# Fitting a two-helix minibinder to a pentapeptide repeat protein

A tryptophan sits in a surface loop of our target, a pentapeptide repeat-containing protein from Oscillatoriales, its broad ring among a mix of charged, polar and oily neighbors.

Target sequence: MADTTHLAILKQGVSVWNHWRKQNPEIQPDFKSADLRSAMLRLSSLKGLNLSQADLRQADLKGADLWEANLKGADLTDADLRGANLWGADLSQTQTFGANFQGTILTGACLLDWRIDSQTNFNHVLCRFIYCQANQQERFPLDPEVSFAPGDFVRWVQTI

Starting minibinder: MSKEELIIEALEEFIQRVIFNFKLFEELAEEDPEDVSEDSIEDFVKRLKEIYKEFIEDVKQILK

Folding the sequences together gives this model.
Amino acid sequence: MADTTHLAILKQGVSVWNHWRKQNPEIQPDFKSADLRSAMLRLSSLKGLNLSQADLRQADLKGADLWEANLKGADLTDADLRGANLWGADLSQTQTFGANFQGTILTGACLLDWRIDSQTNFNHVLCRFIYCQANQQERFPLDPEVSFAPGDFVRWVQTI
Amino acid sequence: MSKEELIIEALEEFIQRVIFNFKLFEELAEEDPEDVSEDSIEDFVKRLKEIYKEFIEDVKQILK
């Protein structure tokens, strides 16, 4: 269950939320299963947060910092993630139908069982490798000295 | 492709990502200037640094 106090701060607006995060760096808000449908979260500081099973349908996450965020099982249907930083994020079991990942950083993300469709936009995604299992397990490409070349991630994701 | 051609391609993609992120940030600032703060500018700079770091790793891989 999401922490209602922190959720209320987030819903006051991104500048209020980002300022609060800067003033409270030791606090780890928990947004598990939060109702964030159509939330205005552009440029929000969400690094490392638990957003597992959150309802983020149609959320505006443009430019959000989701570095190592836990999004396991979240619903990102039609969310706008353009330019978001998802480095090392757990996107396992996410619903991403119609989501816009254009220009995101996805390096090191866990993509186990994530759901995509033909409307999911991966143009200009920066992704050097992903994990196929939780807890940064089963790197792909397997060789740690090898990475997706430009464009290879998009081709690879279309095969799953 | 030669190593030189691969590096040029990686550089071109890096430039496109930088341009995309600048245009996106400009769009966000025009739509809601109240969302632009010292913190959001710091986060934007951090994102550009990550894009640059990933470009450097691409070059290192090509030169191996």
């Amino acid at each position: 269950m999401a922490d209602t106090t922190h959720l209320a701060i987030l819903k006051q607006g991104v500048s209020v939320w980002n300022h609060w995060r800067k003033q409270n760096p030791e606090i780890q808000p928990d947004f598990k299963s939060a109702d964030l449908r159509s939330a205005m979260l552009r440029l929000s500081s969400l690094k490392g947060l638990n957003l597992s099973q959150a309802d983020l349908r149609q959320a505006d996450l443009k430019g959000a910092d989701l570095w190592e965020a836990n999004l396991k099982g979240a619903d990102l249907t039609d969310a706008d993630l353009r330019g978001a930083n998802l480095w090392g994020a757990d996107l396992s079991q996410t619903q991403t139908f119609g989501a816009n990942f254009q220009g995101t950083i996805l390096t090191g993300a866990c993509l186990l069982d994530w759901r995509i469709d033909s409307q999911t936009n991966f143009n200009h995604v920066l992704c050097r490798f992903i994990y196929c299992q939780a807890n940064q397990q089963e790197r792909f490409p397997l060789d740690p000295e090898v990475s997706f070349a430009p464009g290879d991630f998009v081709r690879w994701v279309q095969t799953i | 492709m030669s190593k030189e051609e691969l590096i040029i391609e990686a550089l071109e993609e890096f430039i496109q990502r930088v341009i995309f992120n600048f245009k996106l940030f400009e769009e966000l600032a025009e739509e809601d200037p109240e969302d632009v703060s010292e913190d959001s500018i710091e986060d934007f700079v951090k994102r550009l640094k990550e894009i640059y770091k990933e470009f450097i790793e691409d070059v290192k891989q090509i030169l191996k």

Every structure and effect on binding here comes from computation, with nothing measured experimentally. Each step mutates the parent sequence, meaning the best binder design so far.

## 1. Ala10Gly/Phe20Tyr

In binder helix 1, Ala10 grazes target Pro150, and Phe20 rests against target Arg82, Gln102 and Gly103. Does this variant bind more or less avidly than the start?

Prediction: less avidly, so the parent stays. No reliable pose emerges to explain why, though glycine may loosen the helix.

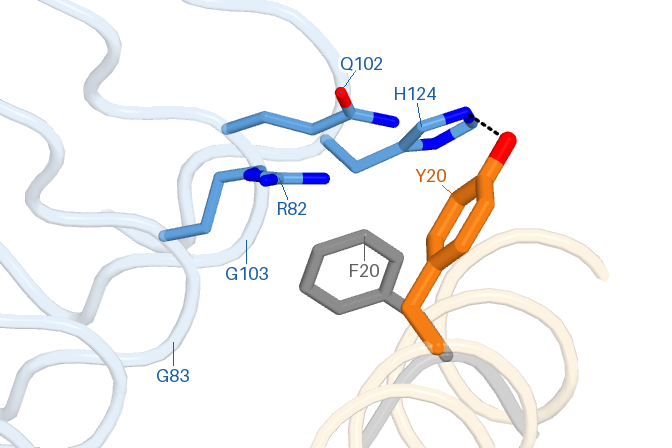
Phe20Tyr near target Arg82, Gln102 and Gly103, with the old side chain gray, the new one orange and target residues blue. Dashes in these pictures mark polar contacts in a single prediction; the text goes by what most predictions agree on, which may be fewer bonds.

## 2. Phe25Leu

Phe25, in helix 1, leans on target Leu43. Does leucine make a better binder?

Prediction: yes, and it is kept. Leu25 only brushes target Leu43, while binder Glu42 gains a salt bridge to target Lys22. The smaller side chain may let the helices settle more comfortably.

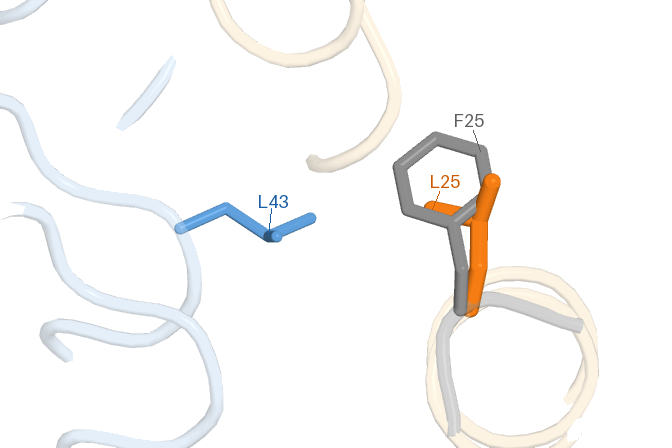
Phe25Leu beside target Leu43.

## 3. Gln16Tyr/Lys64Arg

Gln16 in helix 1 skims target His124, and the terminal Lys64 pairs with target Glu145. Does binding rise?

Prediction: yes, it rises, and both mutations carry forward. Tyr16 lies against target His124 and hydrogen-bonds to target Gln102. Arg64 keeps the salt bridge and also bonds to that glutamate's backbone. Either could explain the gain.

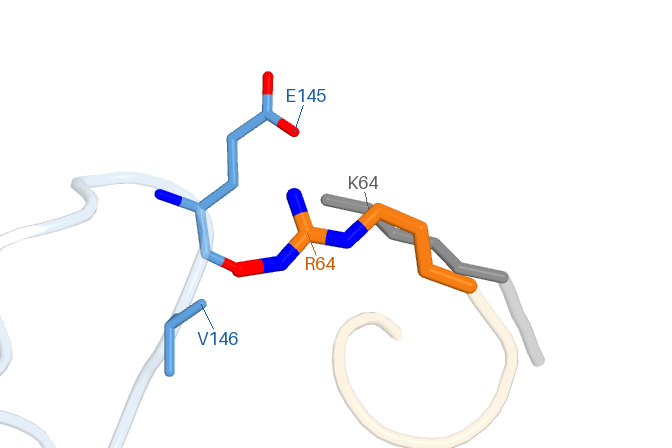
Lys64Arg with target Glu145 and Val146.

## 4. Glu13His/Ser37Thr

Glu13 in helix 1 hydrogen-bonds to target His124, while Ser37 in the connecting loop just reaches target Ser15. Is binding more or less avid?

Prediction: more avid, making this the parent. The pose shifts, and His13 keeps the hydrogen bond while adding ring packing. Thr37 has no lasting contact, so histidine seems the likelier contributor, though it isn't tested alone.

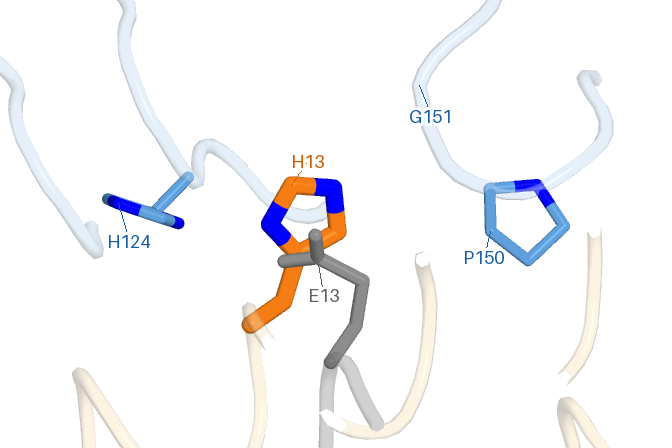
Glu13His near target His124 and Pro150.

## 5. Leu28Ala/Asp39Glu

Leu28 in helix 1 lightly contacts target Arg42 and Leu43. Asp39 in helix 2 forms a salt bridge with target Lys22. Is this version a better binder?

Prediction: no, a far poorer one, and it is dropped. Glu39 keeps the bridge and bonds to target His19, but binder Glu27 and Asp32 lose their bridges to target Lys62 and Arg42, respectively. Those losses may outweigh the gain.

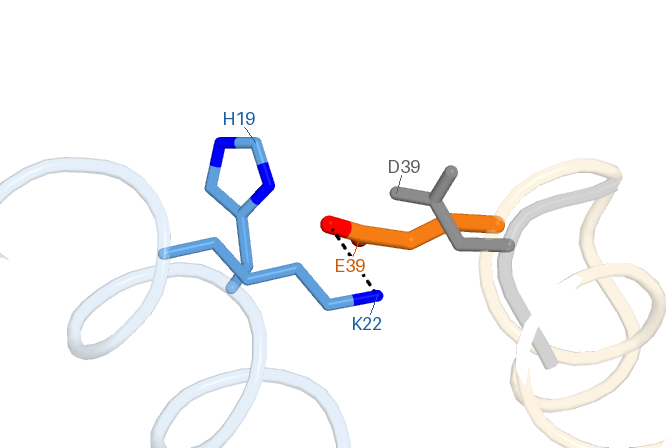
Asp39Glu with target His19 and Lys22.

## 6. Arg17His/Asp32Ser

Arg17 in helix 1 bonds to the backbone of target Gly103 and touches target Ile105. Loop residue Asp32 pairs with target Arg42. Does binding rise?

Prediction: no, it stays about flat, and the parent stands. In a shifted pose, His17 nestles against target Gly103, His124 and Leu126, while Ser32 hydrogen-bonds to target Arg42. New packing may offset the lost salt bridge.

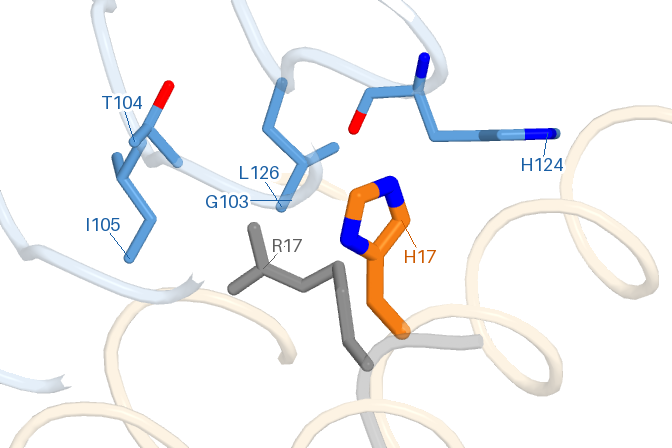
Arg17His among target Gly103, Ile105, His124 and Leu126.

## 7. Tyr16Gln/Glu27Arg

In helix 1, Tyr16 covers target Gln102, Gly103 and His124, and Glu27 pairs with target Arg42 and Lys62. Does the variant bind more or less avidly?

Prediction: far less avidly, and it is discarded. Without a dependable pose we can only infer causes: a lost aromatic ring, a positive charge facing positive neighbors, or both.

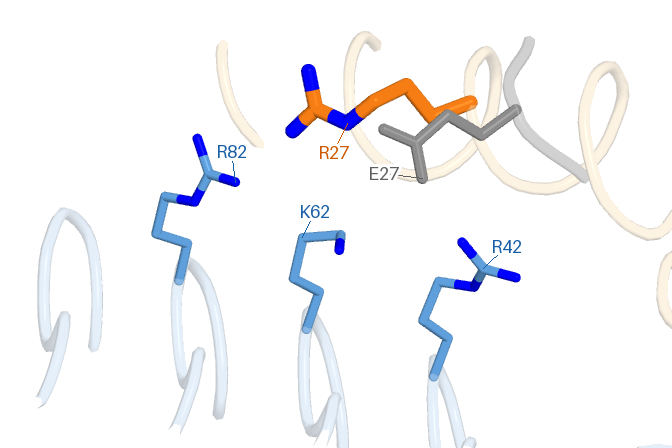
Glu27Arg near target Arg42, Lys62 and Arg82.

## 8. Phe20Trp/Glu57Ile

Phe20 now sits against target Lys62, Arg82 and Gly83, while Glu57 in helix 2 meets target Arg128. Is this a better binder?

Prediction: no, a poorer one, so neither mutation stays. Ile57 still touches target Arg128 but cannot complement its charge. Trp20 loses target Gly83, perhaps because the larger ring fits less well.

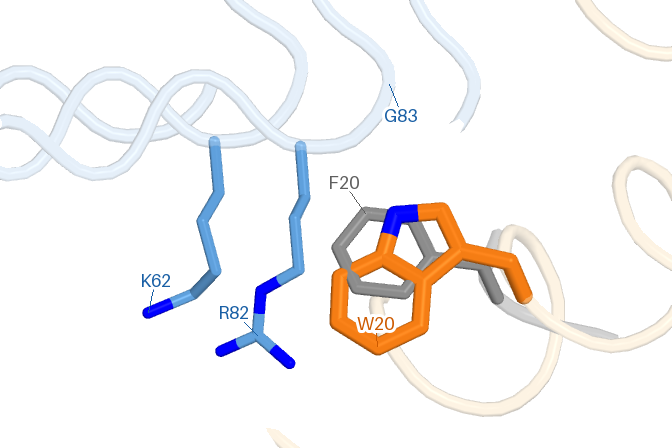
Phe20Trp with target Lys62, Arg82 and Gly83.

## 9. Asp35Leu/Ile62Leu

Loop residue Asp35 hydrogen-bonds to target Ser15, and Ile62 in helix 2 contacts target Pro150. Does binding rise?

Prediction: no, it falls sharply, and the parent remains. The pose moves, with Leu35 against target Val14, Ser15 and Leu43 and Leu62 lacking a steady partner. The new oily contacts may not repay the lost hydrogen bond and proline contact.

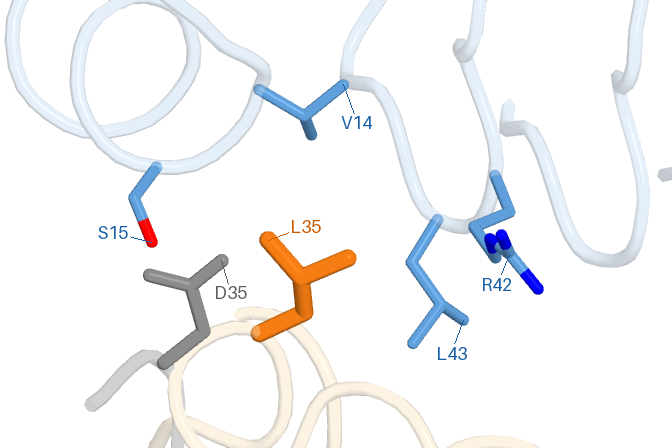
Asp35Leu near target Val14, Ser15 and Leu43.

## 10. Glu12Ser/Glu31Leu

In helix 1, Glu12 grazes target His124, and Glu31 forms a salt bridge with target Arg42. Is binding more or less avid?

Prediction: less avid, so the pair is dropped. Ser12 remains marginal, and Leu31 only brushes the arginine. The missing charge pair is a plausible cause.

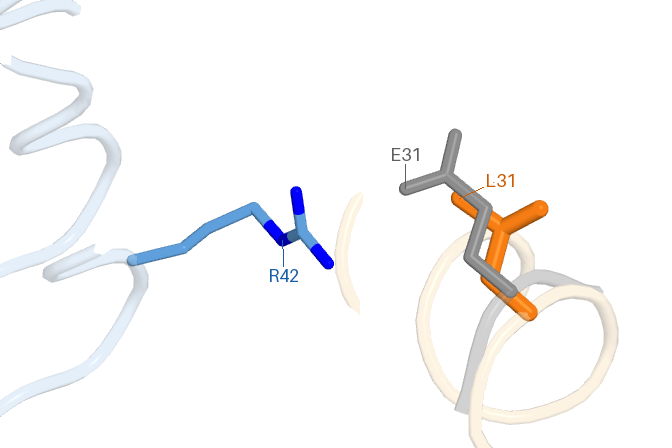
Glu31Leu beside target Arg42.

## 11. Tyr16Glu/Asp35His

Tyr16 lies over target Gln102, Gly103 and His124, while Asp35 bonds to target Ser15. Do these replacements make a better binder?

Prediction: no, a much poorer one, and the parent stays. Glu16 hydrogen-bonds to target His124 but loses the ring's packing, and binder His13 loses its bond to that histidine. His35 contacts target Val14 and Ser15. Lost aromatic coverage may matter, though the loop mutation could too.

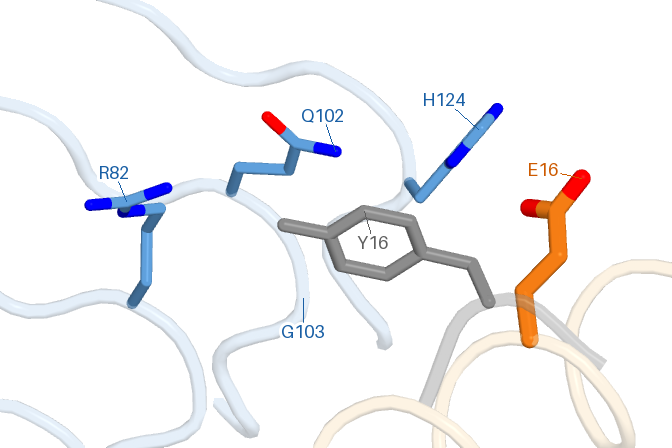
Tyr16Glu with target Gln102, Gly103 and His124.

## 12. Leu6Met/Asp35Tyr

Leu6, early in helix 1, touches target Ala149, and Asp35 holds target Ser15. Does binding rise?

Prediction: no, it falls steeply, and neither is kept. Met6 makes only glancing contacts. Tyr35 rests on target Val14 and Ser15 without the hydrogen bond, and salt bridges to target Arg42 and Lys62 break. The loop may prefer a small acidic residue, although each Asp35 replacement has come with another mutation.

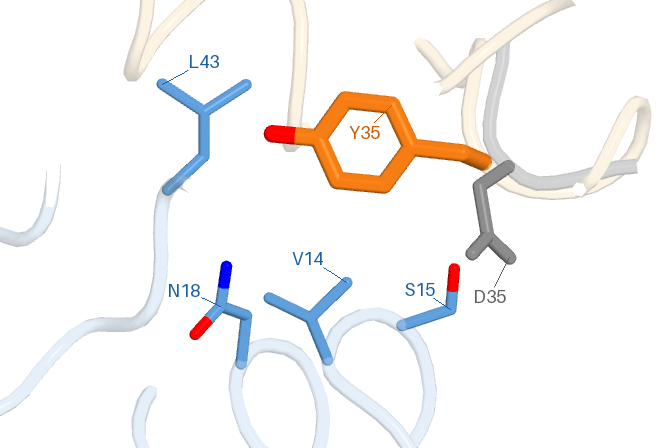
Asp35Tyr near target Val14, Ser15 and Asn18.

## 13. Leu28Ala

Leu28 only skims target Arg42 and Leu43. With this mutation alone, is binding more or less avid?

Prediction: far less avid, so leucine stays. Ala28 no longer reaches target Leu43, and binder Asp32 again loses its bridge to target Arg42. This mutation could thus account for step 5. Despite its light contacts, leucine's bulk may position the neighboring loop.

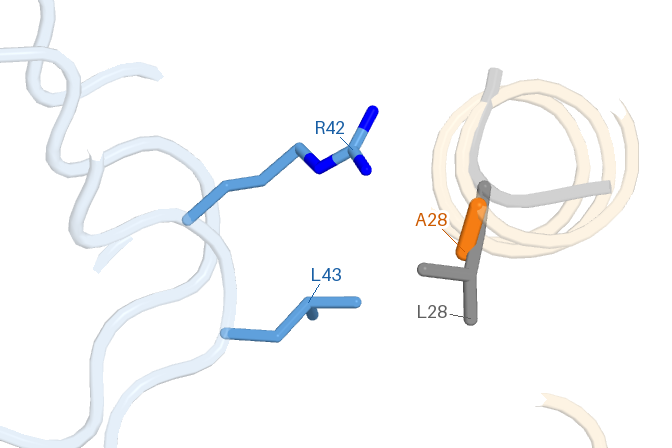
Leu28Ala with target Arg42 and Leu43.

## 14. Arg47Lys/Glu50Ile

In helix 2, Arg47 scarcely reaches target Leu43, and Glu50 has no steady target partner. Is this version a better binder?

Prediction: yes, and it becomes the parent sequence. In a shifted pose, binder Lys47 bonds to the backbone of target Gly83 and lies along target Asn85 and Ile105. Ile50 meets target Trp67 and Ile105. Together they probably cover a hydrophobic patch that was underused.

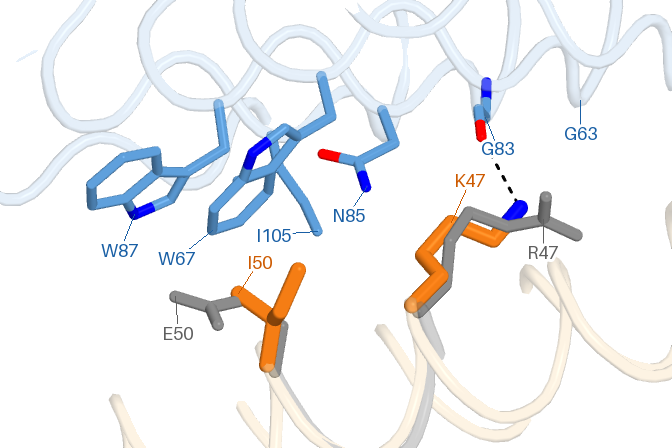
Arg47Lys/Glu50Ile near target Trp67, Gly83, Asn85 and Ile105, with the old binder laid onto the new pose.

## 15. Ser40Asp/Glu42Asn

In helix 2, Ser40 touches target Leu43, and Glu42 pairs with target Lys22. Does binding rise?

Prediction: no, it falls a long way, and both are discarded. Asp40 pairs with the lysine, Asn42 disengages, and the pose shifts, taking binder Phe20 off target Gln102 and Gly103. Relocating the charge may pull the binder out of register.

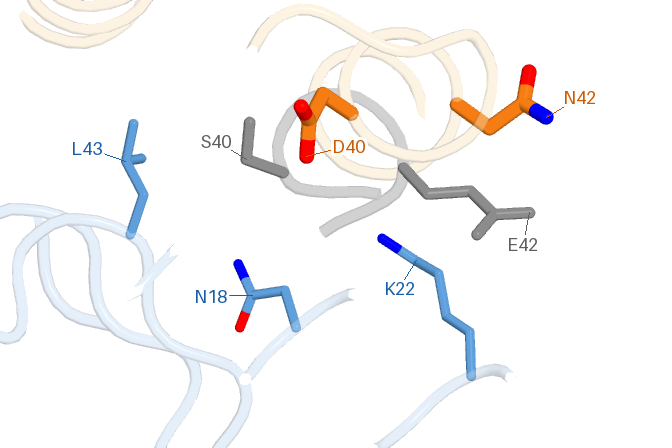
Ser40Asp/Glu42Asn with target Asn18, Lys22 and Leu43.

## 16. Arg17Leu/Gln61Glu

Arg17 now bonds to the backbone of target Val125 and touches target Leu126. Gln61, late in helix 2, brushes target Ser147 and its neighbors. Does the variant bind more or less avidly?

Prediction: more avidly, and both carry forward. Leu17 fits against target Gly103 and Leu126, while Glu61 hydrogen-bonds to the side chain and backbone of target Ser147. Both hydrophobic packing and polar anchoring may help.

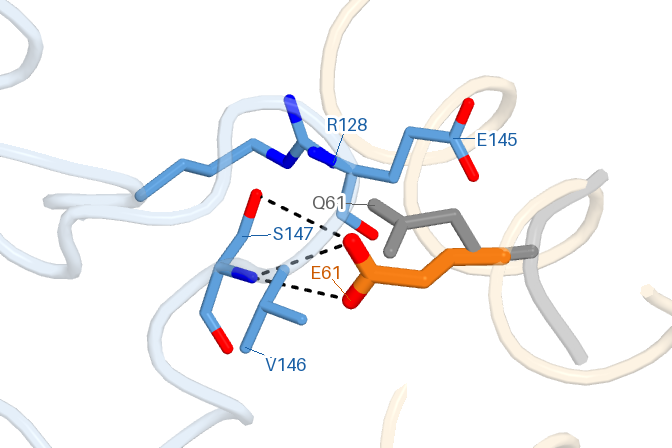
Gln61Glu near target Arg128, Glu145, Val146 and Ser147.

## 17. Ile50Trp/Asp58Gln

In helix 2, Ile50 contacts target Trp67 and Ile105, and Asp58 pairs with target Arg128. Is this a better binder?

Prediction: no, a poorer one, leaving the parent unchanged. Trp50 contacts target Trp87 instead, perhaps too large for isoleucine's niche. Gln58 touches the arginine without a salt bridge, another possible cost.

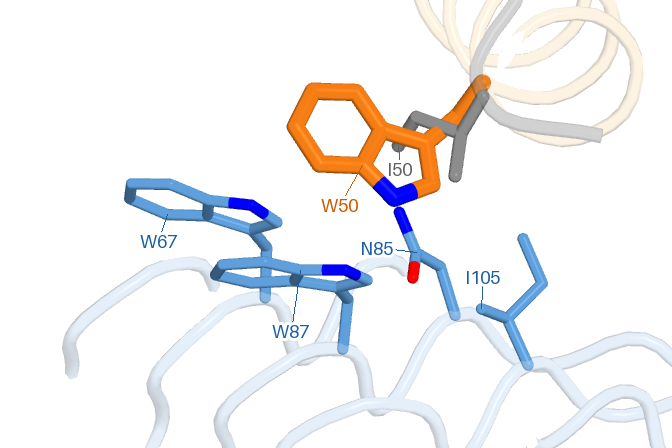
Ile50Trp among target Trp67, Trp87 and Ile105.

## 18. Asp43Gln/Glu61Gln

In helix 2, Asp43 sits against the like-charged target Asp65, and Glu61 bonds to target Ser147. Does binding rise?

Prediction: no, it stays roughly level, so the parent is retained. Gln43 removes the charge conflict and bonds to the backbone of target Leu43, while Gln61 keeps the serine bonds. The contacts don't explain the lack of gain.

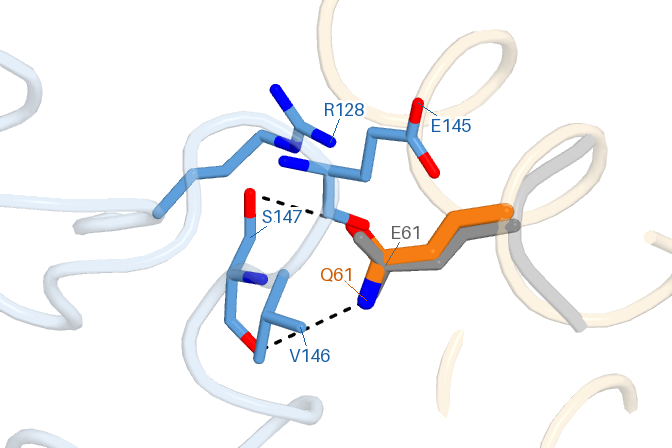
Glu61Gln with target Val146 and Ser147.

## What this target wants

The best design comes from step 16 and is predicted to bind far better than the start, with a confidently modelled interface.

Final sequence: MSKEELIIEALEHFIYLVIFNFKLLEELAEEDPEDVTEDSIEDFVKKLKIIYKEFIEDVKEILR

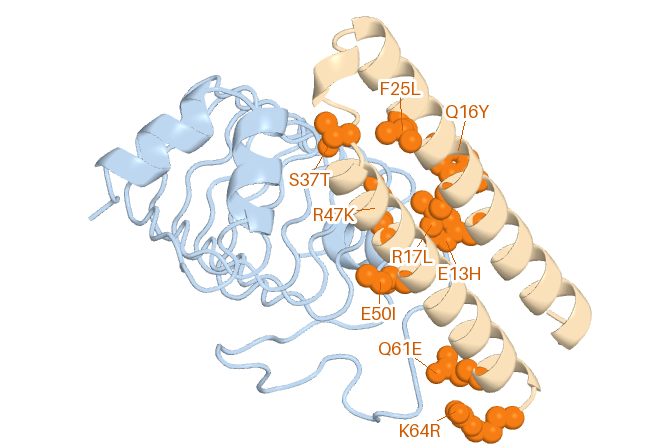
The final complex, with the target pale blue, the binder pale orange and side chains that differ from the start as orange spheres.

Along helix 1, the predictions favor rings and leucines. Binder His13, Tyr16, Leu17 and Phe20 cover the surface around target Gln102, Gly103, His124 and Leu126. Near target Leu43, leucine beats phenylalanine at binder position 25 and alanine at 28, the only preferences tested in isolation.

Along helix 2, they favor binder Lys47 and a medium-sized hydrophobic residue at 50, beside target Ile105. Binder position 61 suits a hydrogen-bonding partner for target Ser147, and Arg64 reaches the backbone of target Glu145. Acidic side chains meet the target's positive charges: binder Glu31 and Asp32 at target Arg42, binder Asp39 and Glu42 at target Lys22, and binder Asp58 at target Arg128.

The predictions argue most directly against trimming binder Leu28 to alanine. Paired mutations also caution against replacing binder Tyr16 or Asp35, removing or relocating salt-bridging acids, and putting tryptophan at binder position 20 or 50.